The target is a DUF1934 domain-containing protein from Sporolactobacillaceae.

Target sequence: MNNVNRSYTDKQAADFQQPVMIHLISKVMRPDGPTEEMELYTDGVLYKKGAVFYLRYREEVKDIGPVDHTIKIQDGEGMILRKGPVAMRQPLKAGASTEGTYETPLGMMRTLTETDRCHVRWHEEQGCGHIDLGYHLYLQGQDVGWFHLNFQLKKAH

Starting nanobody, numbered sequentially along the chain: QVQLVESGGGSVQAGGSLRLSCAASGYTSDIRIMGWFRQAPGKEREGVAALYRNSGATYYADSVKGRFTVSLDNAKNTVYLQMNSLKPEDTALYYCAALTPIFSGSGLLILRIYWGQGTQVTVSA

In silico complex, binder last:
């Protein structure tokens, strides 16, 4: 099987659903504060539907409760969806600004996301991959900061 | 933790004025937005006025523009709502709210909302 056929087949490979272990490393740099680095280890499911990947996982957020995350992604474009005590829809498009929503009891607030990184890679033979999101976030026009979310994914046993 | 304590509610005749106060205590340095909500019986809670702490920008619901003024004393961590030309339809339980941006263990932006206990405003015809 030659490399060209594998590359083409990988982009058109059959849809799948794959339980994964997730190691998320997040960096947030506030406009007037230090860079914060955070980690999350959790389980989730990676779906492939056509050229698009969906990563779904649940985060137990201290004092807030469970938040369900869906990361819809293909190279250069994506969507962050969160449901639960935090509900938001954050489109991403590399090299562009996109508008999203952040729901609160105060009403729906608008977000603006300036995206510089939006990558996904899955290596079926090795059973691993990553999702890499980098963006600048504004909430109702106020600078929130720069975010770099790096998801390291491995097939679950 | 942030605690919010409202005061200044009461009964007035239409056309009157009231001033609500809300003092914040606890971890107040991270509060970015303070504001006022109200809920009349049988209705959903609605935003009335808000103030962005760092910029001083304000927001008002259309129904209160020109009559209500929100202000903040940063030194006292106290937000005020000056309510003038009150109407019977302003009758409601008024809540103070404070919004803080926090980040989860994954870096998720969370706008944590702290609510006061509410203070009753009653406007008679």
């Amino acid at each position: 099987m030659n490399n060209v056929n594998r590359s083409y087949t990988d982009k058109q490979a059959a849809d799948f659903q794959q339980p994964v272990m997730i190691h998320l490393i997040s960096k947030v740099m506030r406009p007037d504060g230090p860079t914060e680095e955070m980690e999350l280890y959790t389980d989730g499911v990676l779906y492939k539907k056509g050229a698009v990947f969906y990563l779904r996982y649940r985060e137990e957020v201290k004092d807030i409760g469970p938040v369900d995350h869906t990361i819809k992604i293909q190279d250069g474009e994506g969507m962050i969806l969160r449901k639960g005590p935090v509900a938001m829809r954050q489109p991403l498009k590399a090299g562009a600004s996109t508008e999203g929503t952040y729901e609160t009891p105060l009403g729906m607030m608008r977000t603006l996301t300036e995206t510089d990184r939006c990558h996904v890679r899955w290596h079926e033979e090795q059973g691993c991959g990553h999702i890499d999101l980098g963006y600048h976030l504004y909430l109702q026009g106020q600078d929130v900061g720069w975010f770099h979310l790096n998801f390291q994914l491995k097939k679950a046993h | 933790q942030v605690q919010l304590v409202e005061s200044g509610g009461g009964s007035v005749q239409a056309g009157g004025s009231l001033r609500l106060s809300c003092a914040a205590s606890g971890y107040t340095s991270d509060i970015r937005i303070m504001g006022w909500f109200r809920q009349a019986p049988g209705k959903e809670r609605e935003g009335v006025a808000a103030l962005y702490r760092n910029s001083g920008a304000t927001y008002y619901a259309d129904s209160v523009k020109g009559r209500f003024t929100v202000s903040l004393d940063n030194a006292k961590n106290t937000v005020y709502l000056q309510m003038n030309s009150l109407k019977p339809e302003d009758t409601a339980l008024y809540y103070c709210a404070a919004l803080t941006p926090i980040f989860s263990g994954s870096g998720l932006l969370i706008l944590r909302i702290y609510w006061g206990q509410g203070t009753q405003v009653t406007v008679s015809a």

All structures and binding effects here are model predictions, so experiments might show something different.

Is the L111R candidate, altered in the binder's CDR3 loop, predicted to strengthen or weaken binding? It is predicted to weaken it greatly, so the starting design remains the reference for comparison. Leu111 rests against the target's Tyr102 and Leu139, and its backbone hydrogen-bonds to Tyr102. With arginine, the model cannot place the binder reliably. A long, charged side chain probably suits this hydrophobic spot poorly.

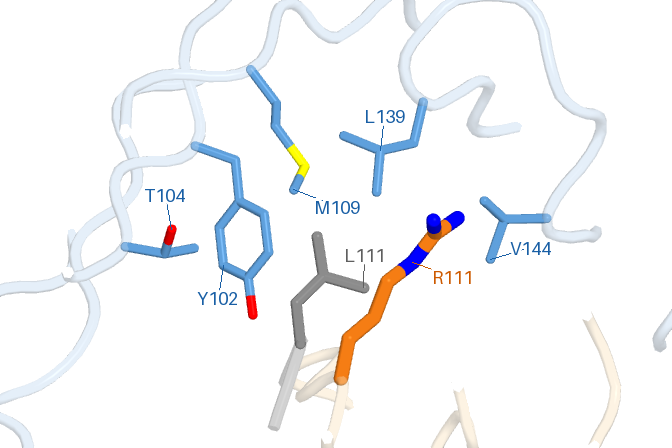
L111R near the target's Tyr102 and Leu139, with the old side chain gray, the new one orange and target residues blue. In every panel, a dashed line is a polar contact in that particular model; the text follows the consensus of the predictions, so the two can differ.

In what direction, if any, would R32L in CDR1 move binding? Upward, the model predicts, and this candidate becomes the reference. The binder's Arg32 sits close to the target's Arg30, positive charge against positive charge. Leucine removes that pairing and lies against the target's Gln142. Elsewhere, the binder's Tyr52 and Tyr59 reach the target's Leu139 and Leu106, respectively, while its Arg112 loses a salt bridge to the target's Asp63. Relief of repulsion likely contributes to the gain.

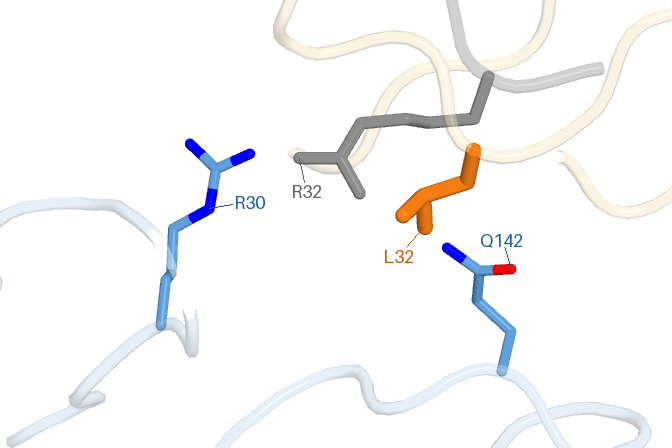
R32L with the target's Arg30 and Gln142.

Is there any binding benefit from G107D in CDR3? None; it is a predicted liability. Gly107 only grazes the target. Aspartate forms a salt bridge with the target's Arg82 and touches Leu149, but also brings negative charge close to Glu59. The binder's Ser104 and Gly105 lose their hydrogen bonds to that glutamate, suggesting that the new charge pair costs more than it returns.

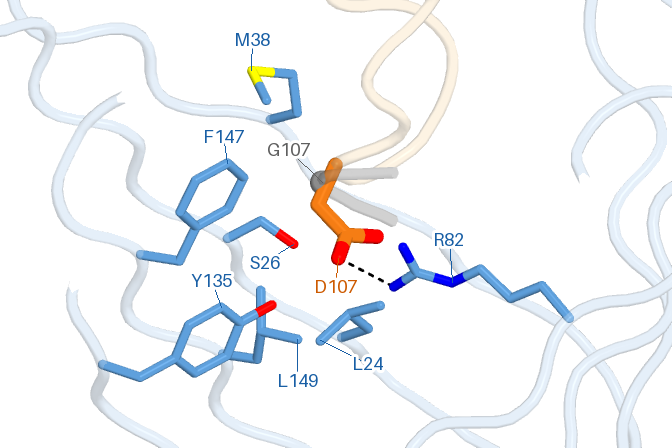
G107D among the target's Ser26, Arg82, Phe147 and Leu149.

How does L109H in CDR3 look for binding? Very poor; predicted binding deteriorates sharply. Leu109 nestles against the target's Tyr102 and Val144, with a backbone hydrogen bond to Tyr102. Histidine gives these up and meets the target's Met88, Leu137 and Phe147 instead, and binder contacts with the target's Pro105 and Leu139 also disappear. A polar ring seems a bad match for such oily surroundings.

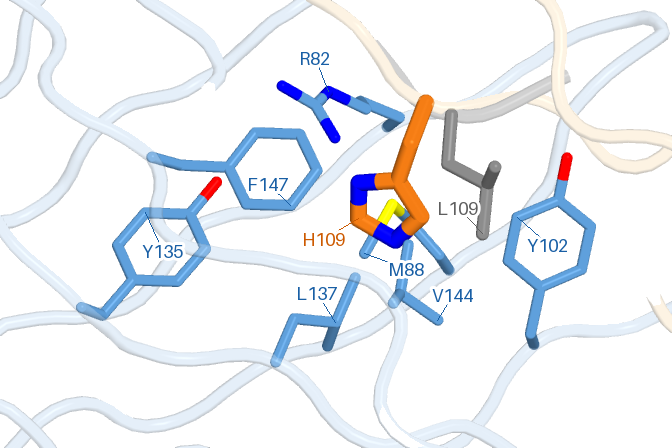
L109H with the target's Met88, Tyr102, Leu137, Val144 and Phe147.

At a best estimate, does S106R in CDR3 strengthen, weaken or preserve binding? It weakens it, by this estimate. The binder's Ser106 hydrogen-bonds to the target's Glu59 through its side chain, and to Ser26 and Glu59 through its backbone. Arginine trades these for a salt bridge to Glu59 and contact with the target's Leu24 and Leu40, while the binder's Ser104 also lets go of Glu59. The larger residue may disturb a polar network that serine fits neatly.

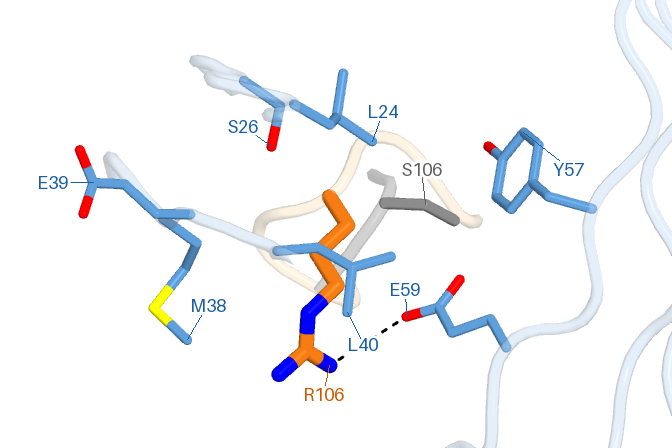
S106R beside the target's Leu24, Ser26, Leu40 and Glu59.

Is G107Q in CDR3 tolerated without loss of affinity? No, predicted affinity falls. Where glycine makes scant contact, glutamine presses against the target's Ser26, Val28, Phe147 and Leu149. However, the binder's Tyr52 loses the target's Leu139, and its Tyr59 loses the target's Leu106. Since neutral glutamine suffers as aspartate does, limited room may matter here as well as charge.

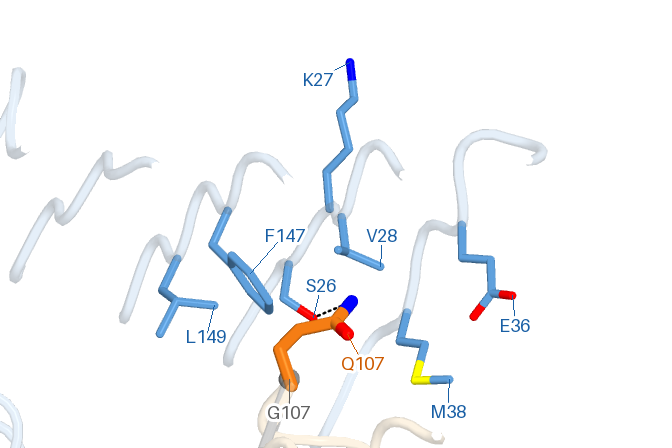
G107Q among the target's Ser26, Val28, Phe147 and Leu149.

Is S55R in CDR2 predicted to strengthen or weaken binding? Neither; predicted binding stays about the same, and the reference is kept. Ser55 touches the target's Gly141 and makes a backbone hydrogen bond to Gln142. Arginine keeps only the Gly141 contact, and the binder's Tyr52 slips off the target's Leu139. The new charge finds no partner, and the losses appear to cost little.

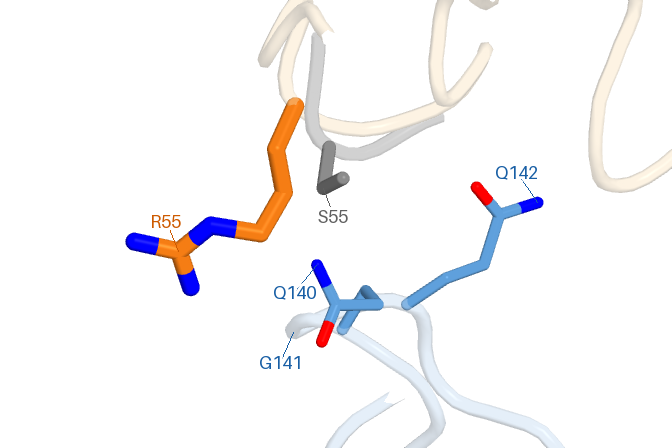
S55R beside the target's Gln140, Gly141 and Gln142.

Which way, if any, would G105T in CDR3 move binding? In the prediction it stays roughly put, so the substitution is not kept. Threonine preserves glycine's backbone hydrogen bond to the target's Glu59 and adds a side-chain bond to the same residue. Elsewhere, the binder's Arg53 gains a hydrogen bond to the target's Gln142, while its Tyr59 loses the bond to the target's Leu106. These shifts may simply cancel.

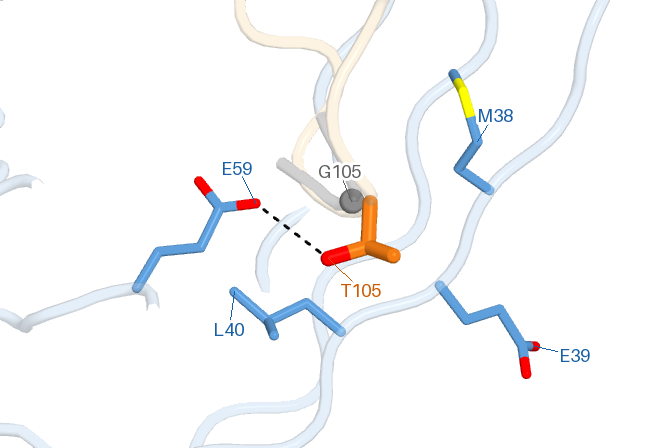
G105T near the target's Met38, Leu40 and Glu59.

Does Y52F in CDR2 bring any binding benefit? Yes, a large predicted benefit, and it joins R32L in the new reference. Both rings lie against the target's Met109, Leu139, Gln140 and Gln142. Tyrosine's hydroxyl shows no hydrogen bond to the target, so removing it plausibly avoids burying an unsatisfied polar group. Nearby contacts grow too: the binder's Ala50 reaches the target's Leu106, and its Ser55 and Ala57 engage the target's Gln140.

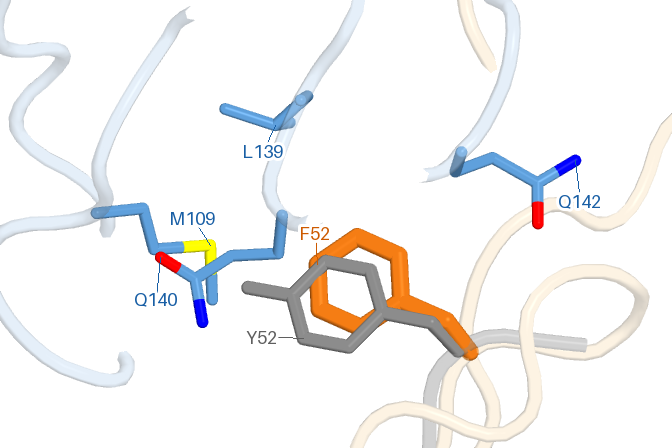
Y52F against the target's Met109, Leu139, Gln140 and Gln142.

How does S104P in CDR3 look for binding? Poor; modelled binding deteriorates. The binder's Ser104 hydrogen-bonds to the target's Glu59 and touches Val61. Proline keeps the Val61 contact but has no hydroxyl to offer, and it constrains the backbone. The binder's Ser106 also exchanges a hydrogen bond to the target's Tyr57 for one to Ser26, hinting that the loop resettles less favorably.

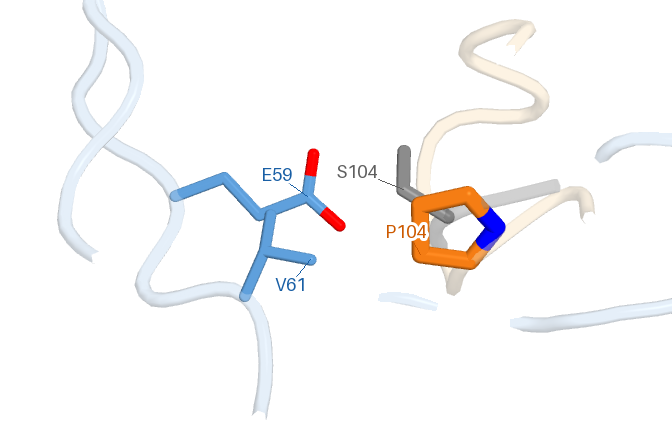
S104P with the target's Glu59 and Val61.

Would G107S in CDR3 be expected to strengthen, weaken or preserve binding? It roughly preserves it, by this estimate, and glycine stays. Serine adds a hydrogen bond to the target's Ser26 and leans on Phe147 and Leu149, which glycine merely brushes, with no changes elsewhere. Together with aspartate and glutamine, this suggests space for a small side chain but no reward for filling it.

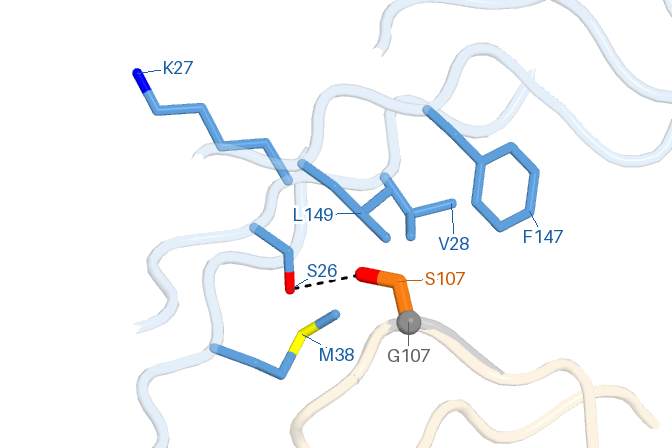
G107S among the target's Ser26, Phe147 and Leu149.

Is S106N in CDR3 tolerated without loss of affinity? No, computed affinity drops. In this reference, the binder's Ser106 hydrogen-bonds to the target's Tyr57 and Glu59, with backbone bonds to Glu59 and Arg82. Asparagine keeps Tyr57 and adds Leu24, Ser26 and His69, but forfeits the side-chain bond to Glu59 and the backbone bond to Arg82. As with arginine, serine's compact geometry appears to be worth more than new contacts.

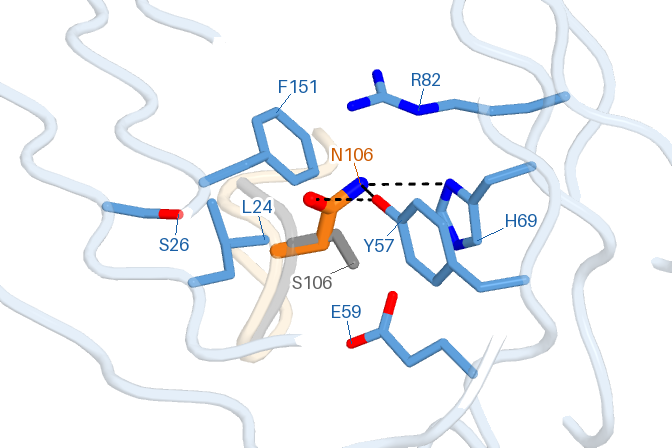
S106N with the target's Leu24, Tyr57, Glu59, His69 and Arg82.

Is L111A in CDR3 predicted to strengthen or weaken binding? It is predicted to weaken it greatly. Leu111 now lies against the target's Tyr102 and Thr104. Alanine still touches Tyr102 and makes a backbone hydrogen bond to it, but no longer reaches Thr104. The binder's Phe52 also parts from the target's Leu139 and Gln142. Leucine's nonpolar bulk probably helps seat the surrounding interface.

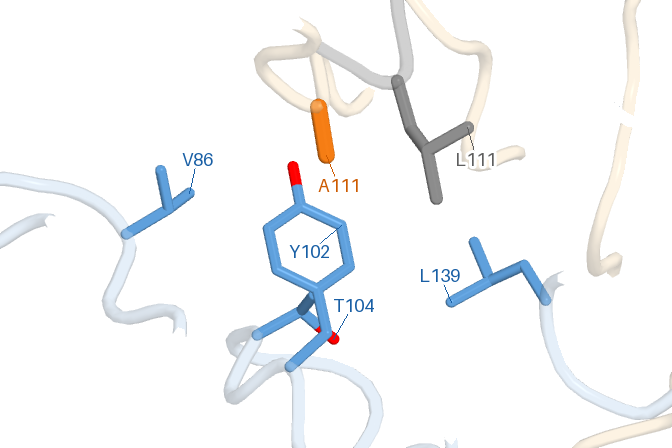
L111A near the target's Tyr102, Thr104 and Leu139.

In what direction, if any, would R53T and N54K in CDR2, together with L99F in CDR3, move binding? Upward, by prediction, and all three enter the reference. Arg53 hardly meets the target's Gln142, whereas threonine hydrogen-bonds to it through backbone and side chain. Lys54 retains asparagine's hold on Gln142 and adds a salt bridge to the target's Asp32. Phe99 lies against the target's Leu106, which the smaller leucine only skims. Each is chemically plausible, but none is tested alone, so the credit cannot be divided.

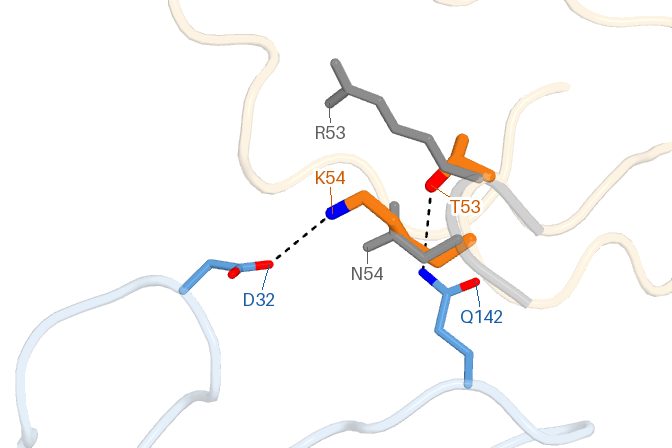
R53T and N54K with the target's Asp32 and Gln142.

Is there any binding benefit from combining F103Y, G105Y and S106V in CDR3? None; the set is a severe predicted liability. Tyr103 keeps phenylalanine's contacts with the target's Val28, Arg30, Val144 and Phe147, adding a hydrogen bond to the Val144 backbone. Tyr105 touches the target's Met38 but loses glycine's backbone bond to Glu59. Val106 meets the target's Leu24 and Tyr57 but lacks serine's hydrogen bonds to Tyr57 and Glu59. The weakened hold on Glu59 is a plausible cause, though no single substitution can be blamed.

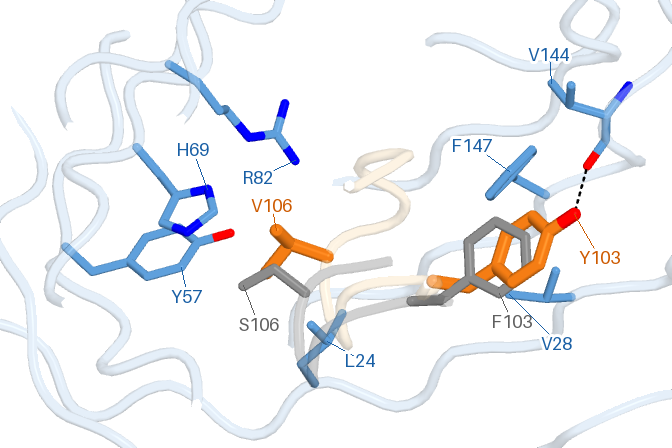
F103Y and S106V with the target's Leu24, Val28, Tyr57, Val144 and Phe147.

How does F52Y in CDR2 look for binding? Very poor; predicted binding deteriorates steeply. Tyrosine keeps phenylalanine's contacts with the target's Met109, Gln140 and Gln142 but loses Leu139. The binder's Phe103 and Leu111 pick up the target's Glu36 and Leu139, respectively, without making up the difference. This mirrors Y52F in a changed background, supporting the inference that the hydroxyl itself is unwelcome.

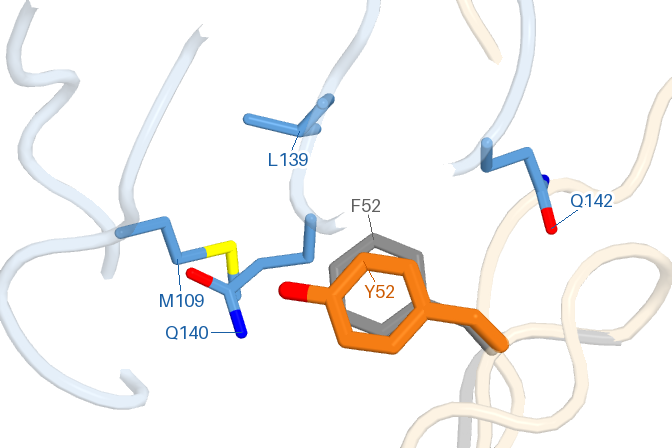
F52Y against the target's Met109, Leu139, Gln140 and Gln142.

At a best estimate, does L111V in CDR3 strengthen, weaken or preserve binding? It weakens it, by this estimate. Valine touches the target's Tyr102 just as leucine does, and the only contact lost is a backbone hydrogen bond from the binder's Gly105 to the target's Ser26, so the contacts explain little. Taken with arginine and alanine, the result suggests that both leucine's reach and its hydrophobicity matter.

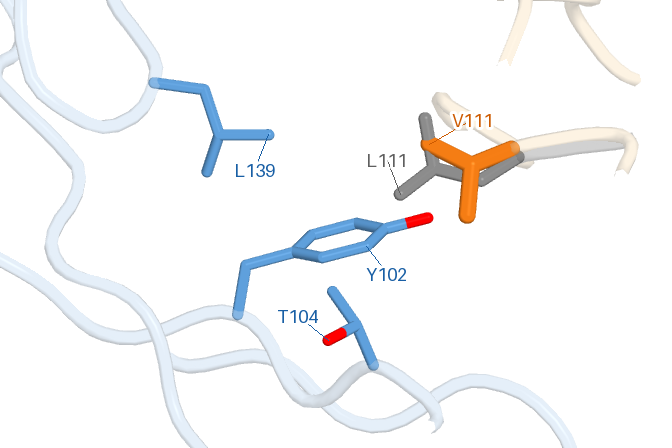
L111V near the target's Tyr102, Thr104 and Leu139.

The best design overall carries R32L, Y52F, R53T, N54K and L99F. It is predicted to bind far better than the starting nanobody, through a confidently modelled interface.

Final sequence: QVQLVESGGGSVQAGGSLRLSCAASGYTSDILIMGWFRQAPGKEREGVAALFTKSGATYYADSVKGRFTVSLDNAKNTVYLQMNSLKPEDTALYYCAAFTPIFSGSGLLILRIYWGQGTQVTVSA

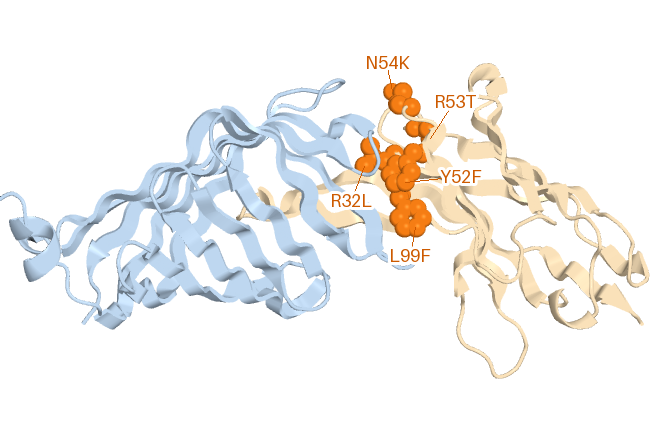
The final complex, with the target pale blue, the binder pale orange and the side chains that differ from the start as orange spheres.

The predictions favor a binder that covers this target's hydrophobic patches with well-fitted nonpolar side chains: phenylalanine at 52 against the target's Met109 and Leu139, and leucines at 109 and 111 against its Tyr102. The binder's Phe103 and Leu108 also supply nonpolar contact, though neither is tested alone. Around the target's Glu59, the predictions favor small residues that preserve the hydrogen bonds, namely serine at binder positions 104 and 106, with glycine or threonine at 105 and glycine or serine at 107. They also favor leucine over arginine at binder position 32 and, as a group, Thr53, Lys54 and Phe99, which engage the target's Gln142, Asp32 and Leu106.

The features to avoid, by these predictions, are a hydroxyl on the binder's ring at 52, polar replacements at 109 or 111, shorter side chains at 111, proline at 104, and residues larger than serine at 106 or 107, even when they offer a salt bridge.